Edits to an antibody Fv against an ArsR family regulator

The target is an ArsR family transcriptional regulator from the Bacillus cereus group.

Target sequence: MFEDELEVTVSENDLAMLKKISNPIRMQIVIELSLVDEYSVSELMKILGVSRSTIAIALMDLRRLNIVASRPVLQRMYYRLISEKARRVVMALI

Starting Fv, numbered sequentially along each chain: VH: QVQLVQSGAEMKKPGASVKVSCKASGYTYIFIVIHWVRQAPGQGLEWMGWINPYYDYANYAQKFQDWVTMTRDTSINTAYMELRLRSDDTAVYYCARYVLLYPARHQDDWGQGTLVTVSS VL: DIQMTQSPSFLSASVGDRVTITCRASQGIGNYLAWYQQKPGKAPKLLIYATSNLERGVPSRFGGSGSGTEFTLTISSLQPEDFATYYCQQDDLEPYTFGPGTKVEIK

All structures and binding effects described here were computed rather than measured.

Round 1. VH L101W was paired with VL G30S. VH Leu101, in CDR-H3, lay against the target's Glu43, while VL Gly30, in CDR-L1, grazed its Arg76. Relative to the running best, then the starting design, the variant was predicted to bind about the same and was not kept. The tryptophan retained Glu43 and reached the target's Tyr39, while the serine stayed marginal. There seemed to be room for a larger side chain at VH 101.

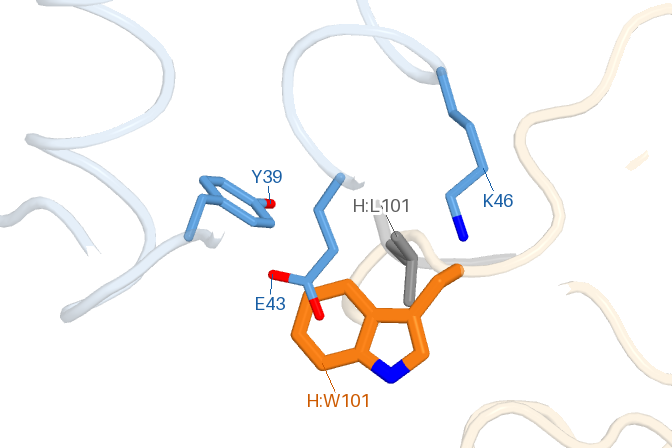
VH L101W near the target's Tyr39, Glu43 and Lys46, with the old side chain gray, the new one orange and target residues blue. Dashes in these pictures mark polar contacts in a single prediction; the description keeps to bonds found in a majority of the models.

Round 2. VL L93S replaced a CDR-L3 leucine that had no stable contact with the target. For this variant, the modelled interface bound essentially no differently, and the edit was set aside. The serine made no stable contact either, which probably explains the lack of effect.

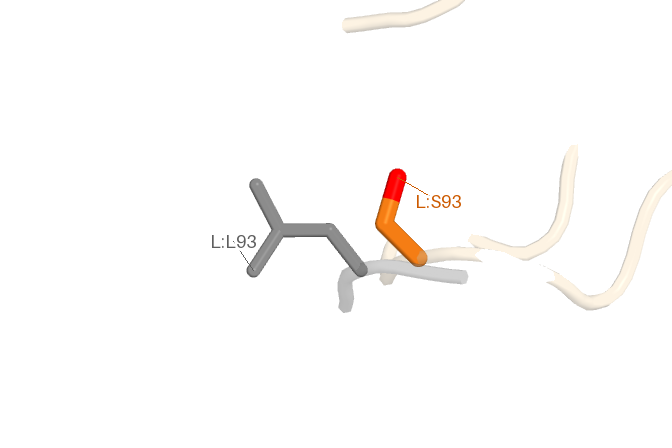
VL L93S, with no target residue close enough to be drawn.

Round 3. VL D92L removed a CDR-L3 aspartate that formed a salt bridge with Arg76, on a strand of the target. With D92L in place, the binder was predicted to underperform the running best by a wide margin, and the edit was rejected. The complex could not be modelled reliably. A branched aliphatic side chain may have been a poor partner for the arginine.

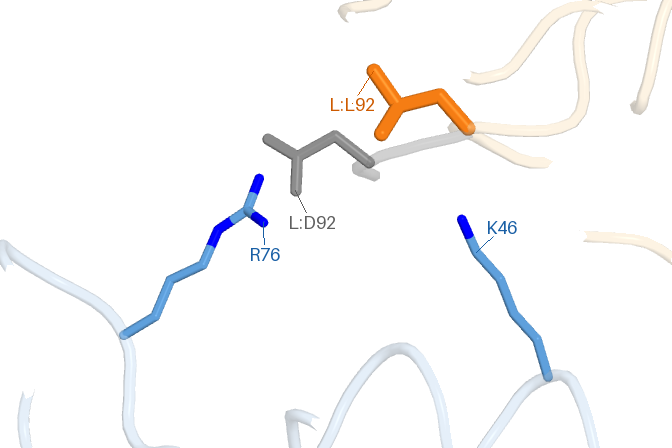
VL D92L beside the target's Lys46 and Arg76.

Round 4. VL D92P put proline in place of the same aspartate, the partner of the target's Arg76. Relative to the running best, the variant was expected to bind far worse and was dropped. No dependable binding geometry emerged. Proline restricts the backbone and has no amide hydrogen, so it may have distorted CDR-L3.

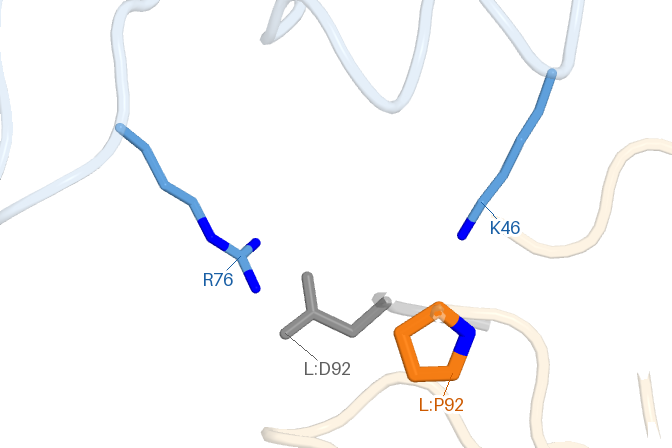
VL D92P beside the target's Lys46 and Arg76.

Round 5. VH V33F came with VH L101N. VH Val33, in CDR-H1, lightly brushed the target from Lys46 to Gly49, and VH Leu101 rested on its Glu43. For this variant, predicted binding was far weaker, and neither edit was kept. The Fv's placement was uncertain. Phenylalanine may have crowded the end of the target's helix, or asparagine may have offered too little nonpolar surface.

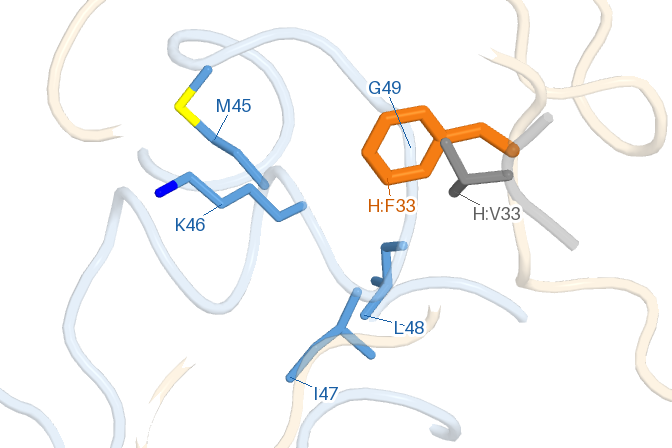
VH V33F near the target's residues Met45 to Gly49.

Round 6. VH F31Y was combined with VL Y32W. VH Phe31, in CDR-H1, nestled among the target's helical Pro24, Ile25, Gln28 and Leu48. VL Tyr32, in CDR-L1, hydrogen-bonded to the target's Glu43 and leaned on it and Arg76. With both edits in place, the modelled binder appeared to underperform the running best, and they were discarded. Its contacts could not be assigned with confidence. One edit brought a hydroxyl to a mostly nonpolar patch and the other removed a hydroxyl near a carboxylate, so either could have been responsible.

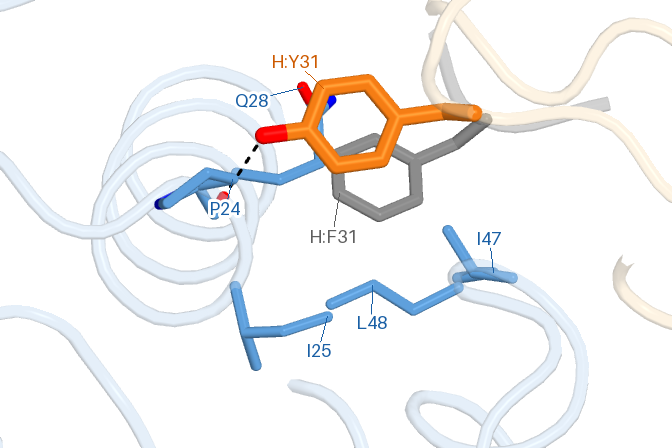
VH F31Y among the target's Pro24, Ile25, Gln28, Ile47 and Leu48.

Round 7. VH Y57W accompanied VL Y96M. VH Tyr57, in CDR-H2, covered Val50 in a target loop, and VL Tyr96, in CDR-L3, lay along the target's Lys46. Relative to the running best, the variant was predicted to bind much worse and was rejected. No trustworthy complex resulted. Tryptophan may have been too bulky, or flexible methionine may have supported the lysine less well than a flat ring.

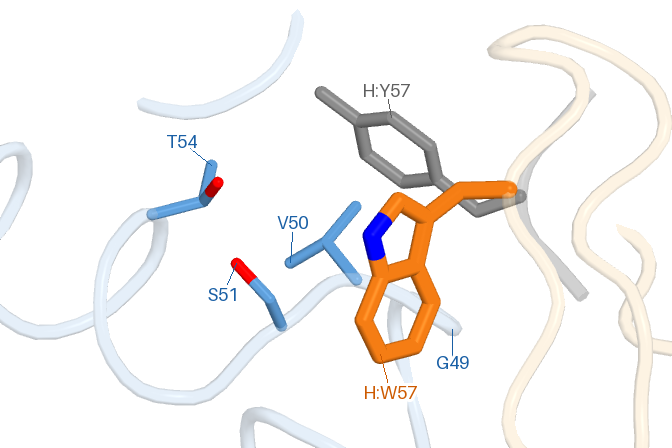
VH Y57W near the target's Gly49, Val50, Ser51 and Thr54.

Round 8. VH Y55I changed a CDR-H2 tyrosine that spanned the target's Ile25 and Val50. For the Y55I variant, computed binding was about the same, and the running best stood. Isoleucine held Val50 but lost Ile25. Elsewhere, VH Tyr102 settled against the target's Tyr39 and VL Tyr32 hydrogen-bonded to its Ser40. A smaller hydrophobic side chain apparently sufficed, perhaps helped by those gains.

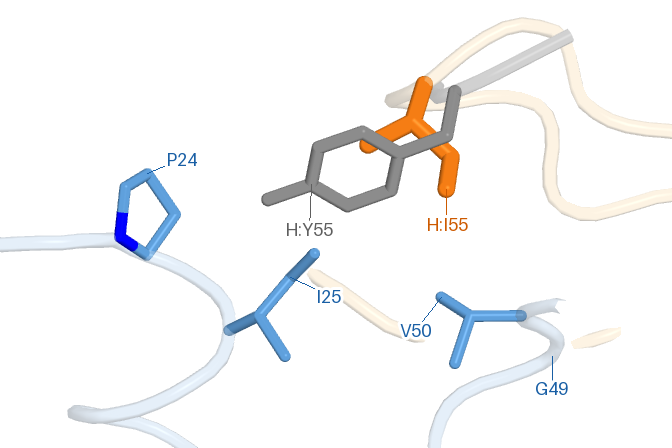
VH Y55I near the target's Pro24, Ile25, Gly49 and Val50.

Round 9. VL D92Y offered an aromatic ring in place of the salt bridge to the target's Arg76. With D92Y in place, the binder was predicted to roughly match the running best, and the edit was not adopted. The tyrosine lay against Arg76 and made a backbone hydrogen bond with it. VL Tyr32 also hydrogen-bonded to that arginine, while VH Trp50 lost the target's Val50. The charge was therefore dispensable, perhaps because a ring can stack against arginine in a way that leucine and proline cannot.

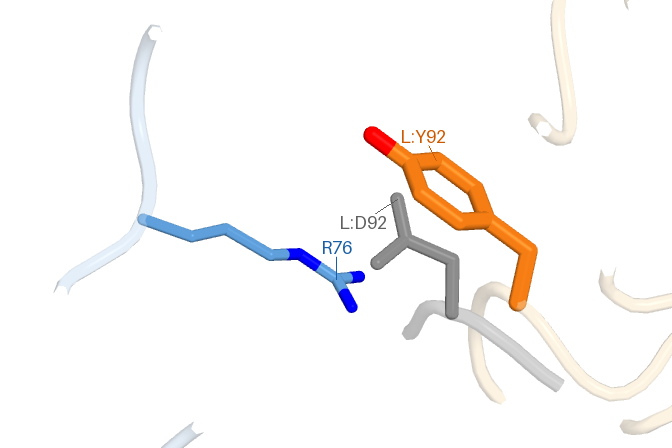
VL D92Y beside the target's Arg76.

Round 10. VH Y55A and VH Y57L replaced two CDR-H2 tyrosines that both touched the target's Val50, with VH Tyr55 also reaching its Ile25. Relative to the running best, the variant was expected to bind worse and was dropped. The modelled arrangement was unreliable. Shrinking both side chains may have left too little cover for Val50, though their separate effects were unknown.

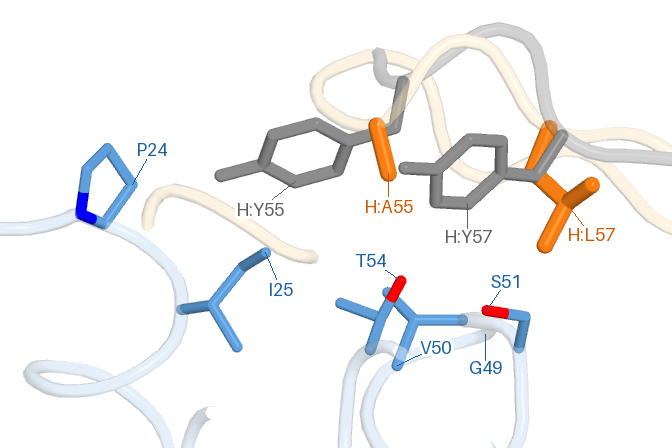
VH Y55A and VH Y57L near the target's Ile25, Gly49, Val50 and Ser51.

Round 11. VL D92S and VL E94G removed two acidic side chains from CDR-L3. VL Asp92 paired with the target's Arg76, and VL Glu94 skimmed its Met45. For this variant, the interface was predicted to bind worse, and both edits were discarded. No clear binding mode was found. Serine offered Arg76 neither a charge nor a ring, and glycine may have loosened the loop.

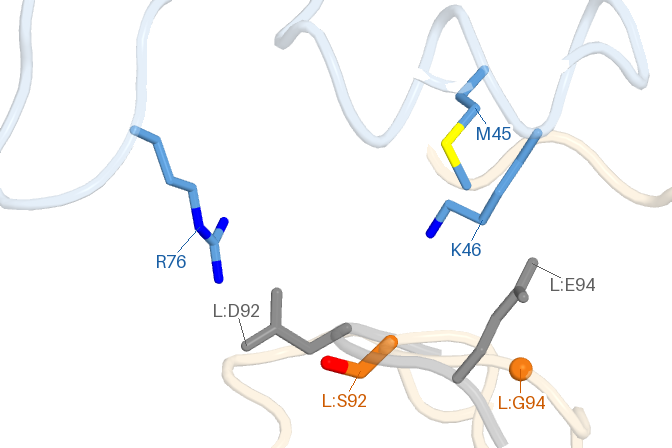
VL D92S and VL E94G near the target's Met45, Lys46 and Arg76.

Round 12. VH Y102K replaced a CDR-H3 tyrosine that only glanced off the target's Leu35 and Tyr39. With Y102K in place, the modelled binder appeared to outbind the running best, and it took over that role. The lysine lay along the target's Val36 and Tyr39 and hydrogen-bonded to the backbone of its Glu38, while VH Arg105 also came to rest on Tyr39. Lysine probably suited this loop because its hydrocarbon stem could cover nonpolar surface while its amine reached a backbone carbonyl.

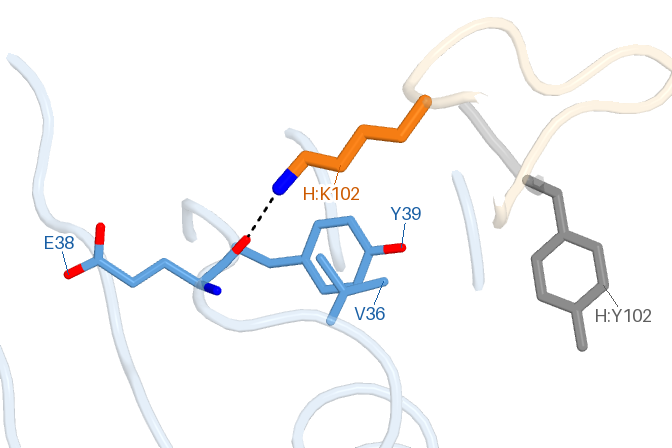
VH Y102K near the target's Val36, Glu38 and Tyr39, with the old binder superimposed on the new pose.

Round 13. VL L93S returned, together with VL P95Y. Neither original CDR-L3 residue had a lasting contact with the target. Relative to the running best, the variant was predicted to bind better, and both edits were carried forward. The serine just brushed the target's Lys46 and the tyrosine made no stable contact, but VL Glu94, between them, now pressed against the target's Met45. Replacing the proline may have let the loop settle differently. L93S alone had been neutral in an earlier design, but P95Y was never tried alone, so the credit stayed with the pair.

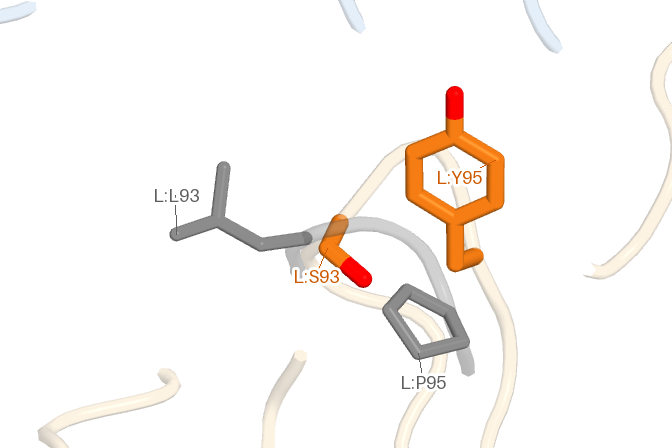
VL L93S and VL P95Y, with no target residue close enough to be drawn.

Round 14. VH K102R exchanged the lysine that touched the target's Val36, Tyr39 and Glu38 backbone for arginine. For the K102R variant, predicted binding was weaker, so lysine stayed. Arginine kept Tyr39 and formed a salt bridge with the target's Glu43, but gave up Val36 and Glu38. VL Asp91 and VL Asp92 gained contacts with the target's Lys46 and Ser42, respectively. However, VH Phe31 lost the target's Pro24 and Ile25, and VH Tyr57 lost its Ser51. The bulkier cation may have shifted the Fv at the expense of its nonpolar contacts.

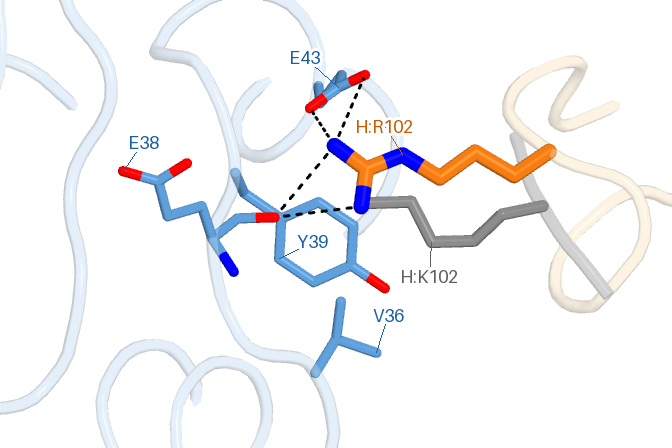
VH K102R near the target's Val36, Glu38, Tyr39 and Glu43.

Round 15. VH P103R was paired with VL D92F. VH Pro103, in CDR-H3, had no stable target contact. VL Asp92 had its salt bridge to the target's Arg76 and a backbone hydrogen bond with its Lys46. With both edits in place, the binder was predicted to outbind the running best and replaced it.

VH Arg103 formed a salt bridge with the target's Glu32 and lay across its Leu35 and Val36. VL Phe92 rested on Arg76 and made backbone hydrogen bonds with it and Lys46. VH Lys102 gained a salt bridge to the target's Glu43. At the target's Tyr39, VH Arg105 traded packing for a hydrogen bond and VH Leu101 lost contact. A cation plausibly suited this acidic face, and the ring echoed round 9, but neither edit was isolated.

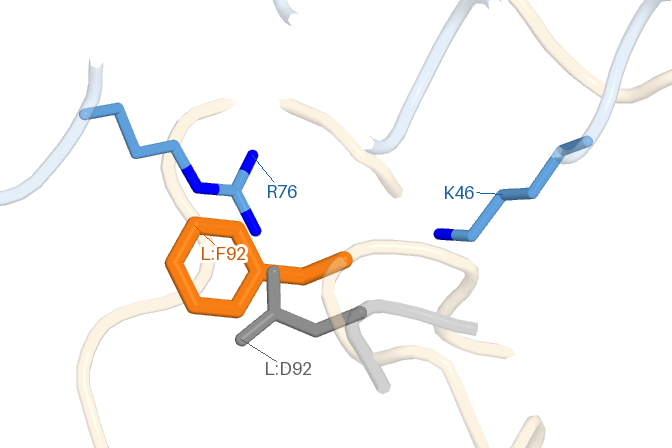
VL D92F beside the target's Lys46 and Arg76.

Round 16. VH N52P came with VL S93D. VH Asn52, in CDR-H2, hydrogen-bonded to the backbone of the target's Leu48 and sat against its Gly49. VL Ser93 by then made a backbone hydrogen bond with the target's Lys46. Relative to the running best, the variant was expected to bind far worse and was rejected. The complex was too uncertain to read. Proline could not donate the asparagine's hydrogen bond, a plausible cause, although the aspartate may also have disturbed CDR-L3.

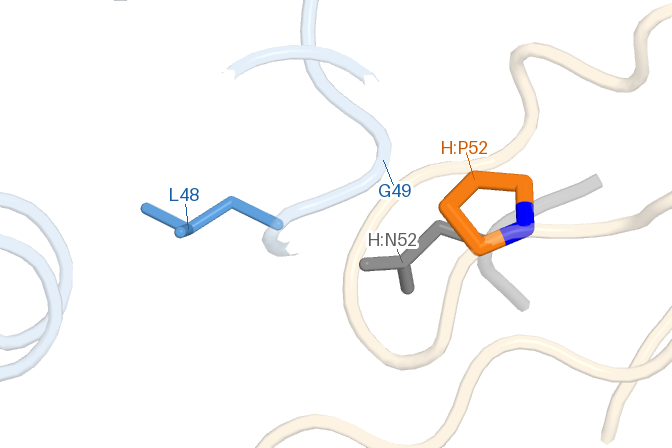
VH N52P beside the target's Leu48 and Gly49.

Round 17. VH L101P replaced a leucine that now lay against the target's helical Glu43, Lys46 and Ile47. For the L101P variant, the modelled interface bound worse, and leucine was retained. Proline made no stable contact. VH Leu100 picked up the target's Ile47, but VH Arg103 lost its hold on Leu35 and Val36, and VH Arg105 lost a salt bridge to the target's Glu32. Proline probably both removed packing surface and reshaped CDR-H3.

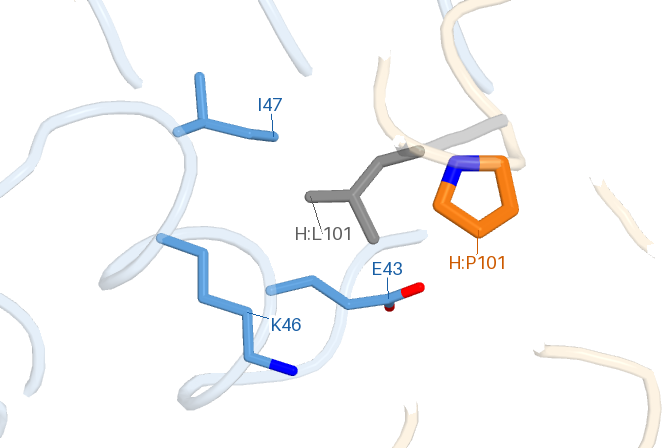
VH L101P near the target's Glu43, Lys46 and Ile47.

Round 18. VH F31L was combined with VH Y57V. VH Phe31 sat among the target's Pro24, Ile25, Gln28 and Leu48, and VH Tyr57 covered its Val50 and Ser51. With these edits in place, the binder was predicted to fall far short of the running best, and neither was kept. No convincing placement emerged. Smaller aliphatic side chains may have left gaps at either site or both.

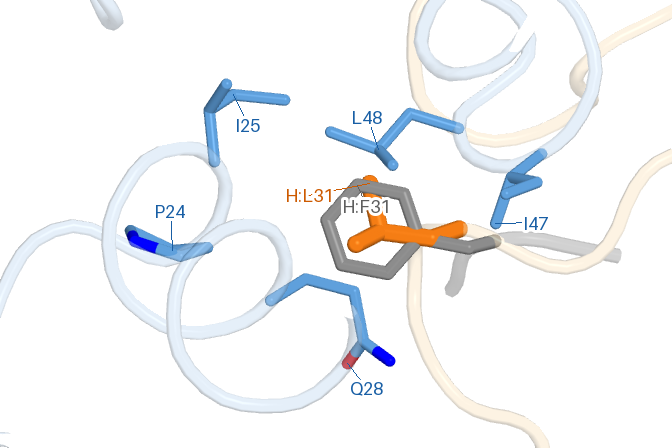
VH F31L among the target's Pro24, Ile25, Gln28, Ile47 and Leu48.

The best design overall came from round 15 and carried VH Y102K and P103R with VL D92F, L93S and P95Y. It was predicted to bind far better than the start, with moderate confidence in the modelled interface.

Final sequence: VH: QVQLVQSGAEMKKPGASVKVSCKASGYTYIFIVIHWVRQAPGQGLEWMGWINPYYDYANYAQKFQDWVTMTRDTSINTAYMELRLRSDDTAVYYCARYVLLKRARHQDDWGQGTLVTVSS VL: DIQMTQSPSFLSASVGDRVTITCRASQGIGNYLAWYQQKPGKAPKLLIYATSNLERGVPSRFGGSGSGTEFTLTISSLQPEDFATYYCQQDFSEYYTFGPGTKVEIK

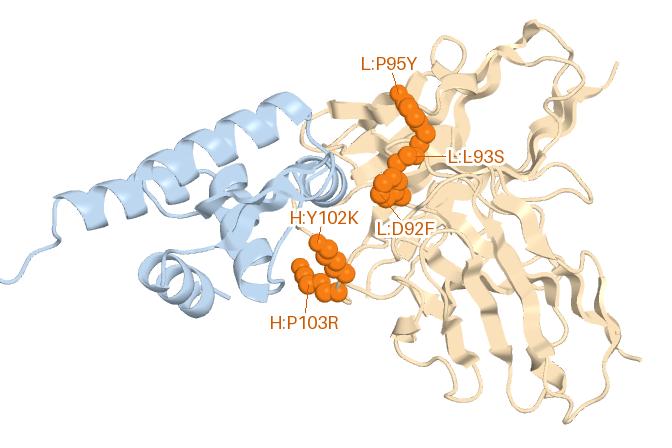
The final complex, with the target pale blue, the binder pale orange and side chains that differ from the start as orange spheres.

The predictions favored long, positively charged CDR-H3 side chains against the target's acidic face from Glu32 to Glu43. Lysine at VH 102, preferred over tyrosine and arginine, was the only improvement traced to a single edit. Arginines at VH 103 and 105 both paired with Glu32. Beside them, VH 101 favored a sizeable hydrophobic residue, with leucine and tryptophan comparable.

On the light chain, the predictions favored aspartate or an aromatic ring at VL 92, facing the target's Arg76. The target's Lys46 was held by VL Tyr96 and backbone hydrogen bonds with VL 91 to 93. VL Glu94 met the target's Met45 and Arg52, and VL Tyr32 hydrogen-bonded to its Glu43. Ser93 and Tyr95 in VL were favored as a pair.

The models also favored keeping VH Phe31 on the target's Pro24, Ile25 and Leu48 patch, and VH Asn52 and Tyr57 along its Leu48 to Ser51 stretch, though these positions were only changed in paired edits. VH Trp50, against the target's Gly49, was never varied, and VH 55 accepted tyrosine or isoleucine. The clearest choices to avoid were leucine or proline at VL 92, proline at VH 101 and arginine at VH 102, each of which weakened predicted binding on its own.